Target, the TUDOR domain-containing hypervirulence associated protein from Saccharomonospora: MAEFKKGDRVRWEAGNQSSVGTVEEKITSDTEAGGRTVKASKEHPQYLVRSEKTGKTAVHHPDKLHRVD

Starting binder, a nanobody (VHH): EVQLVESGGGLVQPGGSLRLSCVGSGRTSRINIMGWYRQAPGQEPEFLARIFNDGVTSYADSVKGRFTISRDLAKSTVYLQMDYLKPEDTAVYYCNANYRYSSDQAWGQGTQVTVSS

Predicted structure:
């Protein structure tokens, strides 16, 4: 399973387009983000990311994220 | 609630350097991230660099090694040191601030950088 850290530049798919952004936070416990409850644990973390283009945030599973060189 | 003002732009020869500054005022305590973008005529805005409150930085590949973001938290100021400038770096440079757990943003008015002989 891929692991990311704050500051990593990542790419993900959103709708019909890919987005590029920055990892802001590794989420390792249940929390509120983006108007919803995010289920996460140390064993199954999720990542808060912020789009470079739009400034919008999203929370994704690590398998949806790809490191950008 | 937050106002950002850029300065330090100007005309510089290829291979030269510039240091941009961006001063924040107003409700700056909630700012989590500050960064720099640029936009050349006829092009989409381009992310350059960002810095988190804890000092973590992130850079676009196009400027890595040439540009350095830094900041002075006491002055609510972020800097962009730009070295080895090229004509393709010509653009309006914008400062940006993001708030923790929010998609709200603040933007400066921009400062022109022109790299030409």
């Amino acid at each position: 399973m891929a692991e990311f850290k704050k500051g990593d530049r990542v790419r993900w798919e959103a709708g019909n387009q890919s987005s590029v952004g920055t990892v802001e936070e590794k989420i390792t416990s249940d929390t509120e983000a983006g108007g919803r409850t995010v289920k996460a644990s140390k064993e199954h973390p999720q990542y808060l990311v912020r789009s470079e283009k739009t400034g919008k945030t999203a929370v994704h599973h690590p398998d949806k994220l790809h490191r950008v060189d | 609630e937050v106002q950002l003002v850029e300065s330090g732009g100007g005309l510089v020869q290829p291979g030269g350097s510039l240091r941009l500054s961006c001063v924040g005022s107003g409700r700056t305590s909630r700012i989590n991230i500050m960064g720099w973008y640029r936009q050349a005529p006829g092009q989409e805005p381009e992310f350059l660099a960002r810095i988190f409150n804890d000092g973590v930085t992130s850079y676009a590949d196009s400027v890595k090694g040439r540009f350095t973001i830094s900041r002075d938290l006491a002055k609510s100021t972020v800097y962009l040191q730009m070295d080895y400038l090229k004509p393709e770096d010509t653009a309006v440079y914008y400062c940006n601030a993001n708030y923790r757990y929010s998609s709200d943003q603040a933007w400066g008015q921009g400062t022109q950088v022109t790299v030409s002989s």

Residues are numbered sequentially along each chain, not by an antibody scheme. The site lay mainly on the target's strands and was rich in charge. It comprised a patch formed by K6, G7, R9, T22 and E24, a neighbouring area around E25, L48 and T31 to G34, and the segment from R50 to T57. The nanobody met the first chiefly with CDR2, and the others with CDR3 and framework residues. Both chains started with an arginine at position 50.

All structures and effects on binding described here were computed, not measured, and may be mistaken. Each design was made from the baseline, meaning the best design up to that point, and compared with it.

## Design 1: Q105H

Q105, in the binder's CDR3, made only glancing contact with target T54 and G55. With histidine in its place, predicted binding was weaker, and the starting sequence remained the baseline. The variant could not be placed reliably on the target, and the glutamine's marginal contacts did not explain the loss.

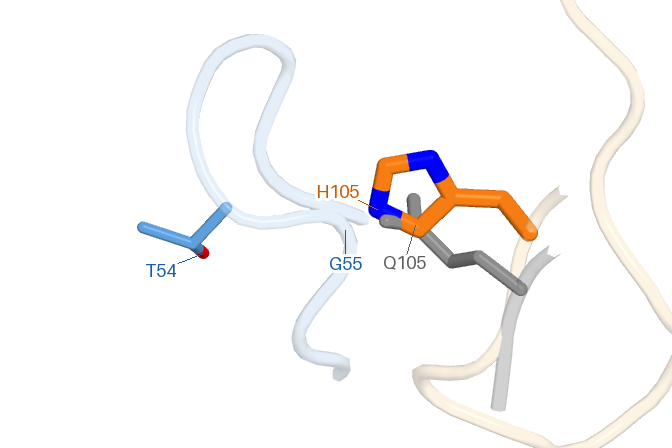
Q105H beside target T54 and G55, with the old side chain in gray, the new one in orange and target residues in blue, as in all close-ups. These views use one predicted model apiece and draw its polar contacts as dashes; the description keeps to bonds found in a majority of the models.

## Design 2: R50V/Y101S

Binder R50, in CDR2, packed against and hydrogen-bonded to target T22, close to the like charge of target R50. Y101, in CDR3, hydrogen-bonded to target E25 and packed on E25 and L48. Shortening both residues weakened predicted binding, and the pair was dropped. No dependable model of the complex emerged. Any relief of charge repulsion may have been outweighed by lost contacts, but the two effects could not be separated.

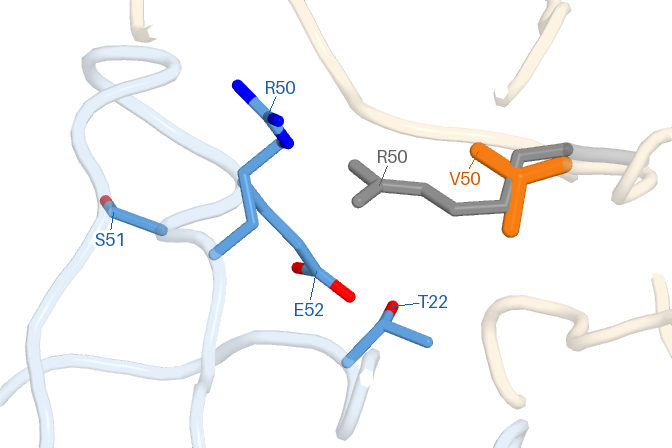
R50V with target T22, R50, S51 and E52.

## Design 3: F52V

The ring of F52, in CDR2, rested on target K6, T22 and E24. Predicted binding was much weaker with valine, which was not kept. The binding mode became uncertain. Valine is also hydrophobic, but it was probably too short to cover the threonine and the aliphatic stems of the lysine and glutamate.

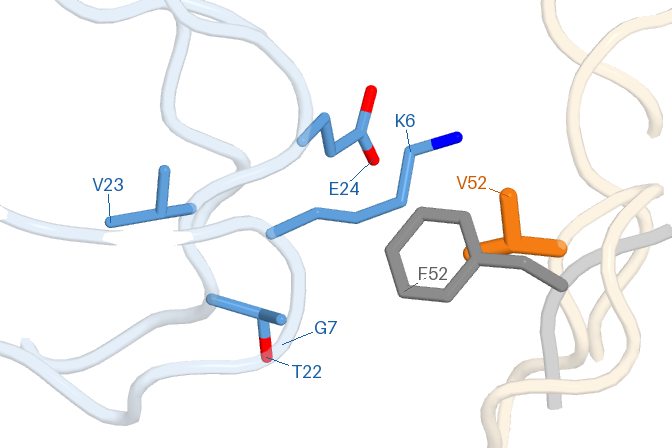
F52V with target K6, G7, T22, V23 and E24.

## Design 4: S102Y

S102, in CDR3, hydrogen-bonded to target R50 through its own backbone. The tyrosine variant was predicted to bind more weakly and was set aside. Its position on the target was poorly defined. A backbone bond does not require a particular side chain, so the contacts gave no direct explanation, although the bulky ring may have disturbed the loop's shape.

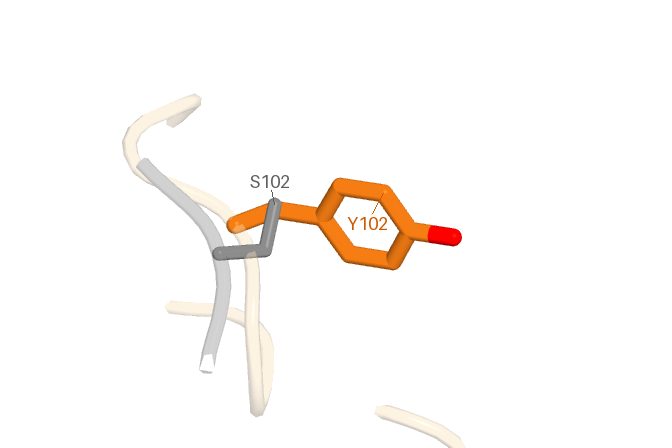
S102Y, with no target residue near enough to be drawn.

## Design 5: Y101G

This substitution removed the CDR3 side chain that hydrogen-bonded to target E25 and lay against E25 and L48. Predicted binding became much weaker, so the tyrosine stayed. No reliable complex was obtained. Glycine offers neither a packing surface nor a hydroxyl, and it may also have loosened the loop.

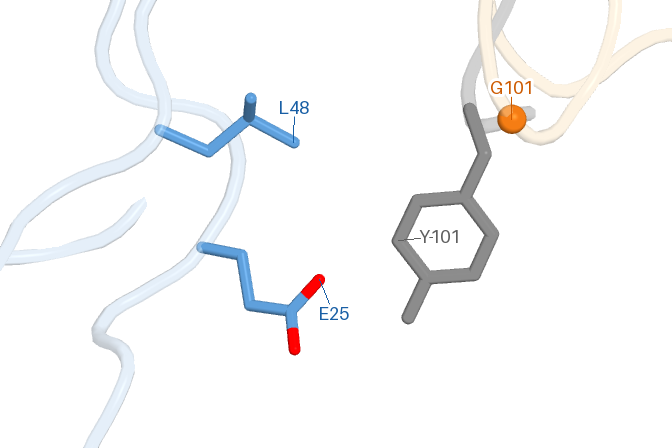
Y101G laid onto the baseline pose, with target E25 and L48.

## Design 6: S58T

S58, in CDR2, formed a hydrogen bond to the backbone of target G7. Threonine gave stronger predicted binding, and this design became the baseline. T58 preserved the bond and also packed on target R9 and T22. Its extra methyl group probably added contact surface without sacrificing the hydroxyl.

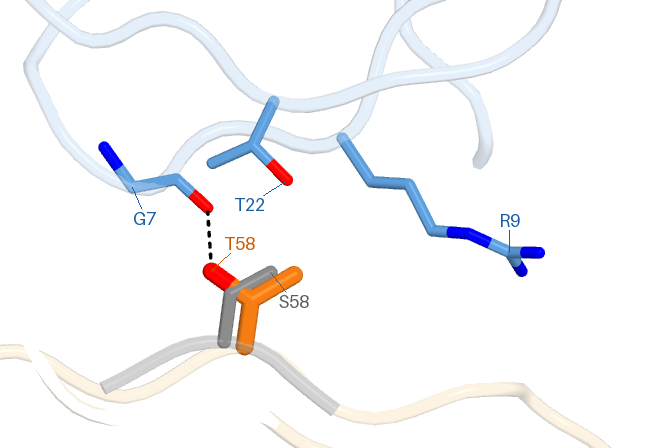
S58T with target G7, R9 and T22.

## Design 7: F52D/Y101H

In the new baseline, binder F52 packed on target K6, G7, T22 and E24, while binder Y101 packed against and hydrogen-bonded to E25. The double substitution left predicted binding much weaker and was discarded. The models did not settle on a trustworthy arrangement. Aspartate would put a negative charge near target E24 in place of a ring, and histidine has less reach than tyrosine. Either could have been responsible.

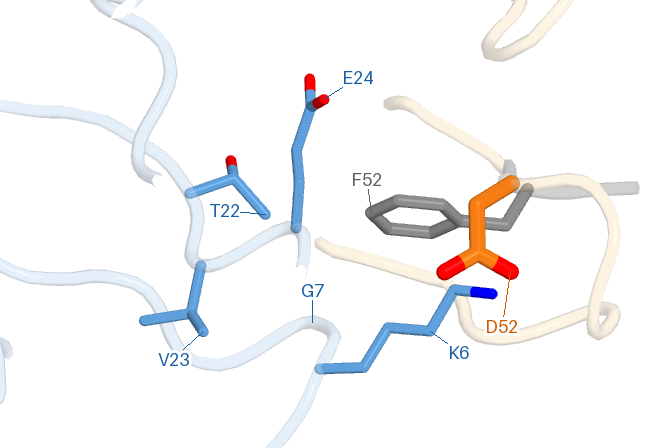
F52D laid onto the baseline pose, with target K6, G7, T22, V23 and E24.

## Design 8: V56T

V56, in CDR2, packed on target K6. Although threonine is nearly the same shape, predicted binding was weaker, and valine was retained. T56 only grazed K6. Elsewhere, binder Y37 lost its hydrogen bond and packing with target E52, and binder E44 lost a salt bridge to K53. Binder T58, R100 and Y101 gained contacts with target G7, E25 and A33, respectively. A hydroxyl probably suited the lysine's hydrocarbon stem less well than a methyl group, though the distant changes may also have mattered.

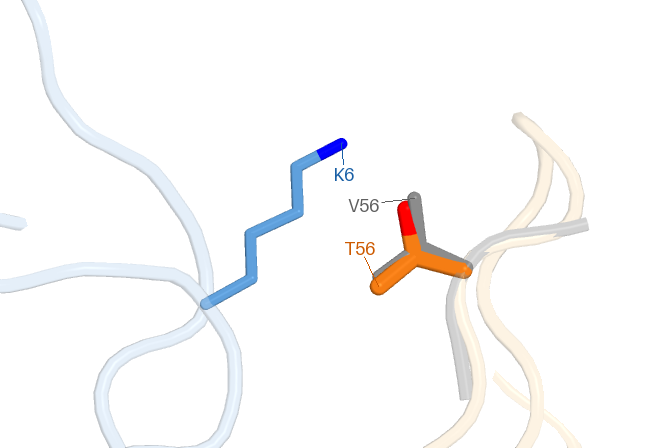
V56T beside target K6, with the baseline binder laid onto the new pose.

## Design 9: Y101R

Binder Y101, hydrogen-bonded to and packed against target E25, was exchanged for arginine. Much weaker binding was predicted, and the baseline stood. The variant had no well-defined placement. Arginine could in principle pair with the glutamate, but the result suggested that an opposite charge could not replace the tyrosine's shape and hydrogen-bond geometry.

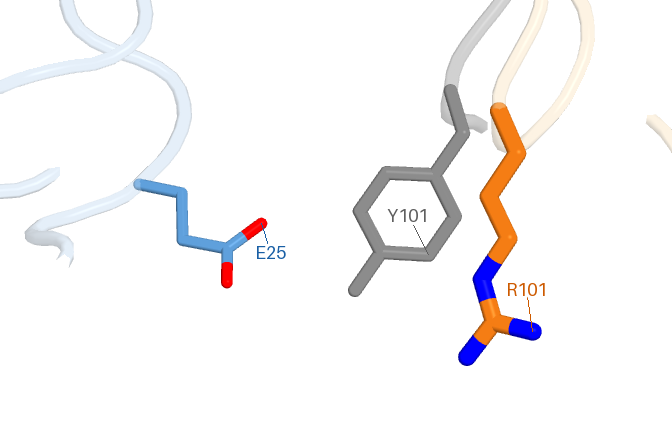
Y101R laid onto the baseline pose, with target E25.

## Design 10: F52W

Binder F52, lying across target K6, G7, T22 and E24, was replaced by tryptophan. This strengthened predicted binding and was carried forward with S58T. W52 still packed on K6, T22 and E24, and it added a hydrogen bond to E24. The indole probably suited the patch by combining a broad face with an NH donor for the carboxylate.

Other contacts shifted too. Binder I33 moved from target E24 to target R50, and binder R50 bonded to the backbone of E52. Binder Y37 traded packing on E52 for a bond to the backbone of K53, while binder E44 lost its salt bridge to K53.

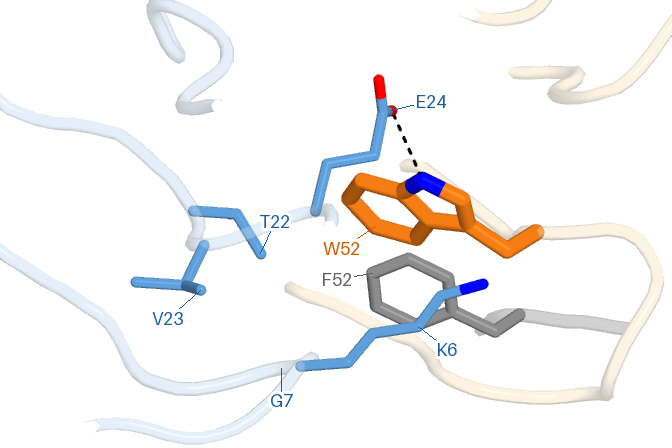
F52W with target K6, G7, T22, V23 and E24.

## Design 11: W52E

Glutamate replaced the binder tryptophan that covered target K6, T22 and E24 and hydrogen-bonded to E24. Predicted binding was much weaker, and W52 was kept. The complex could not be modelled with confidence. Any attraction to K6 was probably outweighed by the loss of the ring and repulsion from E24, consistent with the earlier aspartate-containing design.

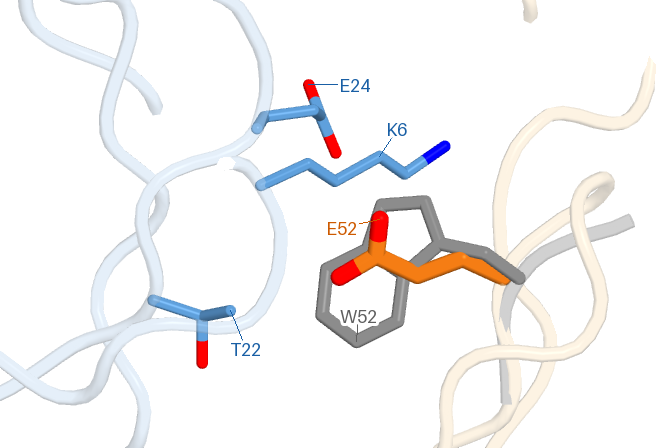
W52E laid onto the baseline pose, with target K6, T22 and E24.

## Design 12: W52Y

The same tryptophan, with its packing on target K6, T22 and E24 and its bond to E24, was next changed to tyrosine. The result was weaker predicted binding, leaving the baseline unchanged. Y52 reproduced both the packing and the hydrogen bond. Binder E44 regained its salt bridge to target K53 and binder T58 packed on T22, while binder Y37 lost its bond to K53 and binder K64 no longer lay near the like charge of R9. These contacts did not clearly account for the loss, but the larger indole may simply have covered the patch better.

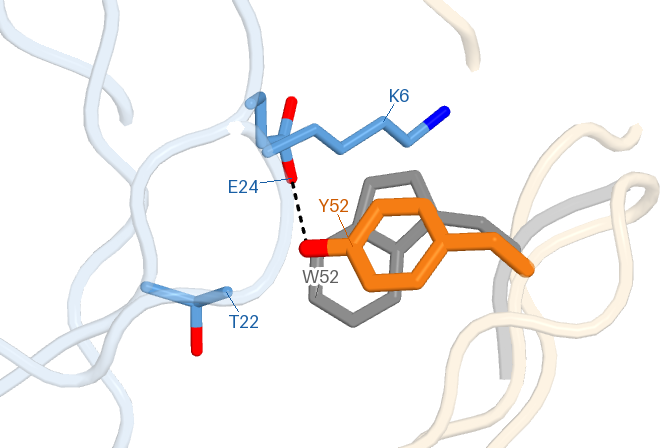
W52Y with target K6, T22 and E24.

## Design 13: N98R/R100T

In CDR3, N98 packed on target R50 and R100 formed a salt bridge with target E25. Together, the substitutions made predicted binding much weaker, and neither was adopted. No convincing pose was found. The design placed a positive charge near the target's arginine and withdrew one from its glutamate. Both changes were plausibly unfavorable, but neither was tested alone.

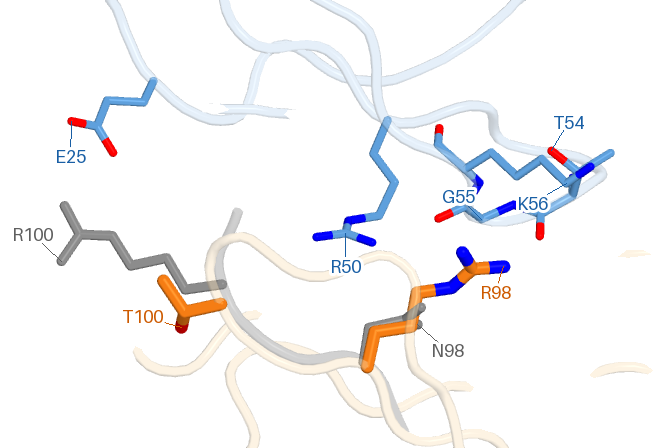
N98R/R100T laid onto the baseline pose, with target E25, R50, T54, G55 and K56.

## Design 14: R100Y/Q105T

Binder R100 paired with target E25, and binder Q105 by this stage hydrogen-bonded to the backbone of T54. This variant was also predicted to bind much more weakly and was dropped. Its placement was unreliable. Tyrosine cannot form the salt bridge, and threonine may have been too short to reach T54. Loss of R100 was common to this design and the previous one, which suggested a role for it without proving one.

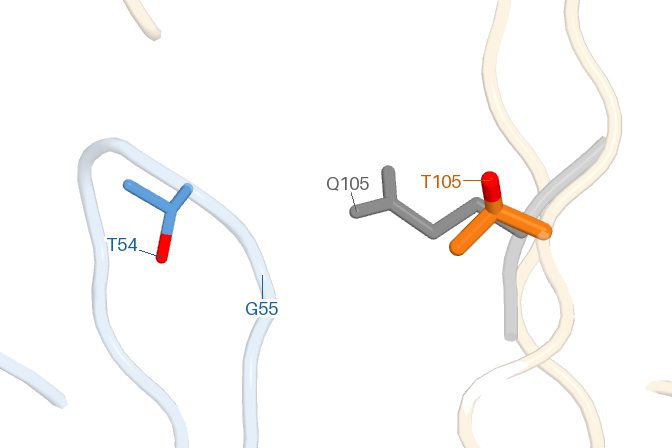
Q105T laid onto the baseline pose, with target T54 and G55.

## Design 15: R50Y/N98G

Binder R50 hydrogen-bonded to the backbone of target E52, and binder N98 packed on target R50. With both replaced, predicted binding was much stronger, and the pair joined S58T and F52W in the baseline. Y50 packed on target R50, which G98 scarcely touched. Binder Y37 packed on E52 again and bonded to the backbone of G55 instead of K53, and binder T58 packed on T22. Binder S102 lost its backbone bond to target R50, and binder K64 was no longer close to R9.

An aromatic ring is a good partner for arginine, and removing the binder's positive charge may have eased repulsion. Glycine may have made room for the new arrangement. The gain could be assigned only to the pair.

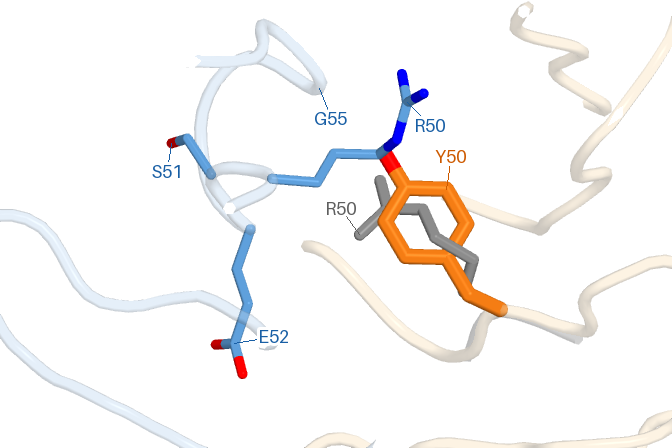
R50Y with target R50, S51, E52 and G55.

## Design 16: Y101T

Binder Y101 now packed on target E25, T31, A33 and L48, hydrogen-bonded to E25, and formed a backbone-to-backbone bond with G34. Threonine led to much weaker predicted binding and was not retained. T101 merely brushed target E32, A33 and G34. Despite its hydroxyl, it was apparently too short to reach E25 or fill the space beside L48.

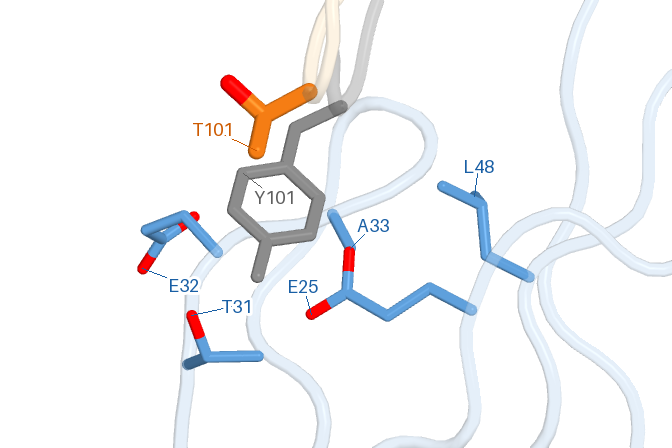
Y101T with target E25, T31, E32, A33 and L48.

## Design 17: Y50H/D54G

In CDR2, Y50 packed on target R50, while D54 lay against target K6 and formed a salt bridge with it. Predicted binding was much weaker after the double substitution, so both residues stayed. H50 made only faint contact with target T22, and G54 had no persistent contact with the target. Losing the ring-to-arginine packing and the charge pair probably explained the result, in unknown proportions.

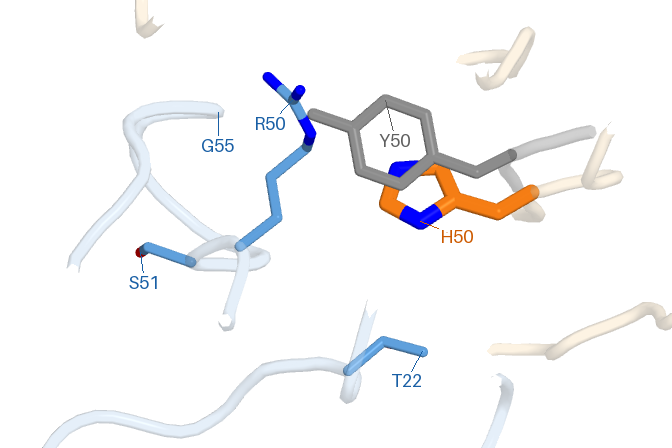
Y50H with target T22, R50, S51 and G55.

## Design 18: Y101V

Valine replaced the binder tyrosine that packed on target E25, T31, A33 and L48 and bonded to E25 and G34. Binding was again predicted to be much weaker, and the baseline was unchanged. V101 formed backbone-to-backbone bonds with target G34 and G35 but lost the packing and the bond to E25. Backbone pairing and a small hydrophobic group evidently did not make up for the phenol ring.

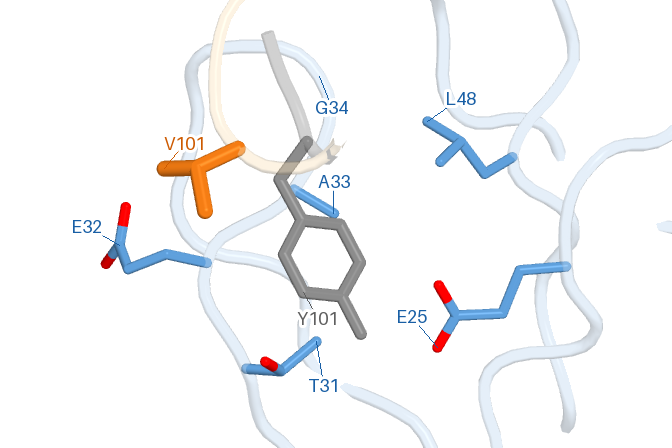
Y101V with target E25, T31, E32, A33, G34 and L48.

## Final design and site preferences

The best design overall was design 15, carrying R50Y/F52W/S58T/N98G. Its predicted binding was much stronger than that of the start, and its interface was modelled with confidence.

Final sequence: EVQLVESGGGLVQPGGSLRLSCVGSGRTSRINIMGWYRQAPGQEPEFLAYIWNDGVTTYADSVKGRFTISRDLAKSTVYLQMDYLKPEDTAVYYCNAGYRYSSDQAWGQGTQVTVSS

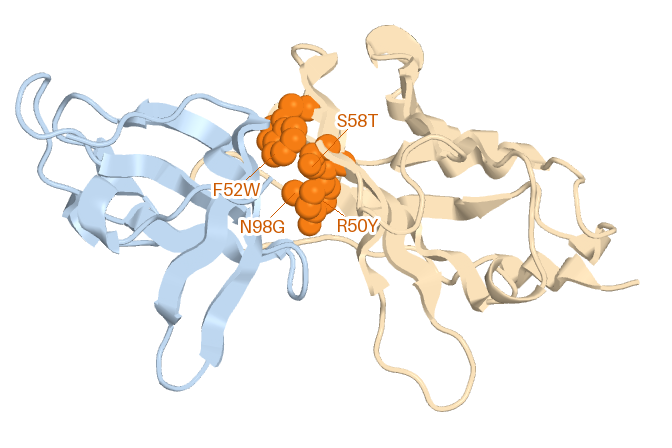
The final complex, with the target in pale blue, the binder in pale orange and the side chains that differ from the start as orange spheres.

The predictions favored aromatic residues laid against the target's long, charged side chains. Binder position 52 needed a large ring over target K6, T22 and E24, preferably tryptophan with its bond to E24. Position 101 needed tyrosine, bonded to target E25 and packed near T31, A33 and L48, and every design that replaced it fared worse. Tyrosine at binder position 50, against target R50, was favored in combination with glycine at 98.

Around these rings, the predictions preferred threonine at binder position 58, beside target T22, and nonpolar valine at 56, against K6. They also supported keeping binder S102 and Q105. The salt bridges from binder D54 to target K6 and from binder R100 to target E25 appeared worth preserving, although these residues were only changed alongside others. Framework residues completed the modelled interface, with Y37 and F47 on target E52, E44 paired with K53, and D61 paired with R9.

The changes to avoid, according to the predictions, were small or charged residues at binder positions 52 and 101, even where an opposite charge lay nearby, and probably positive charge close to target R50.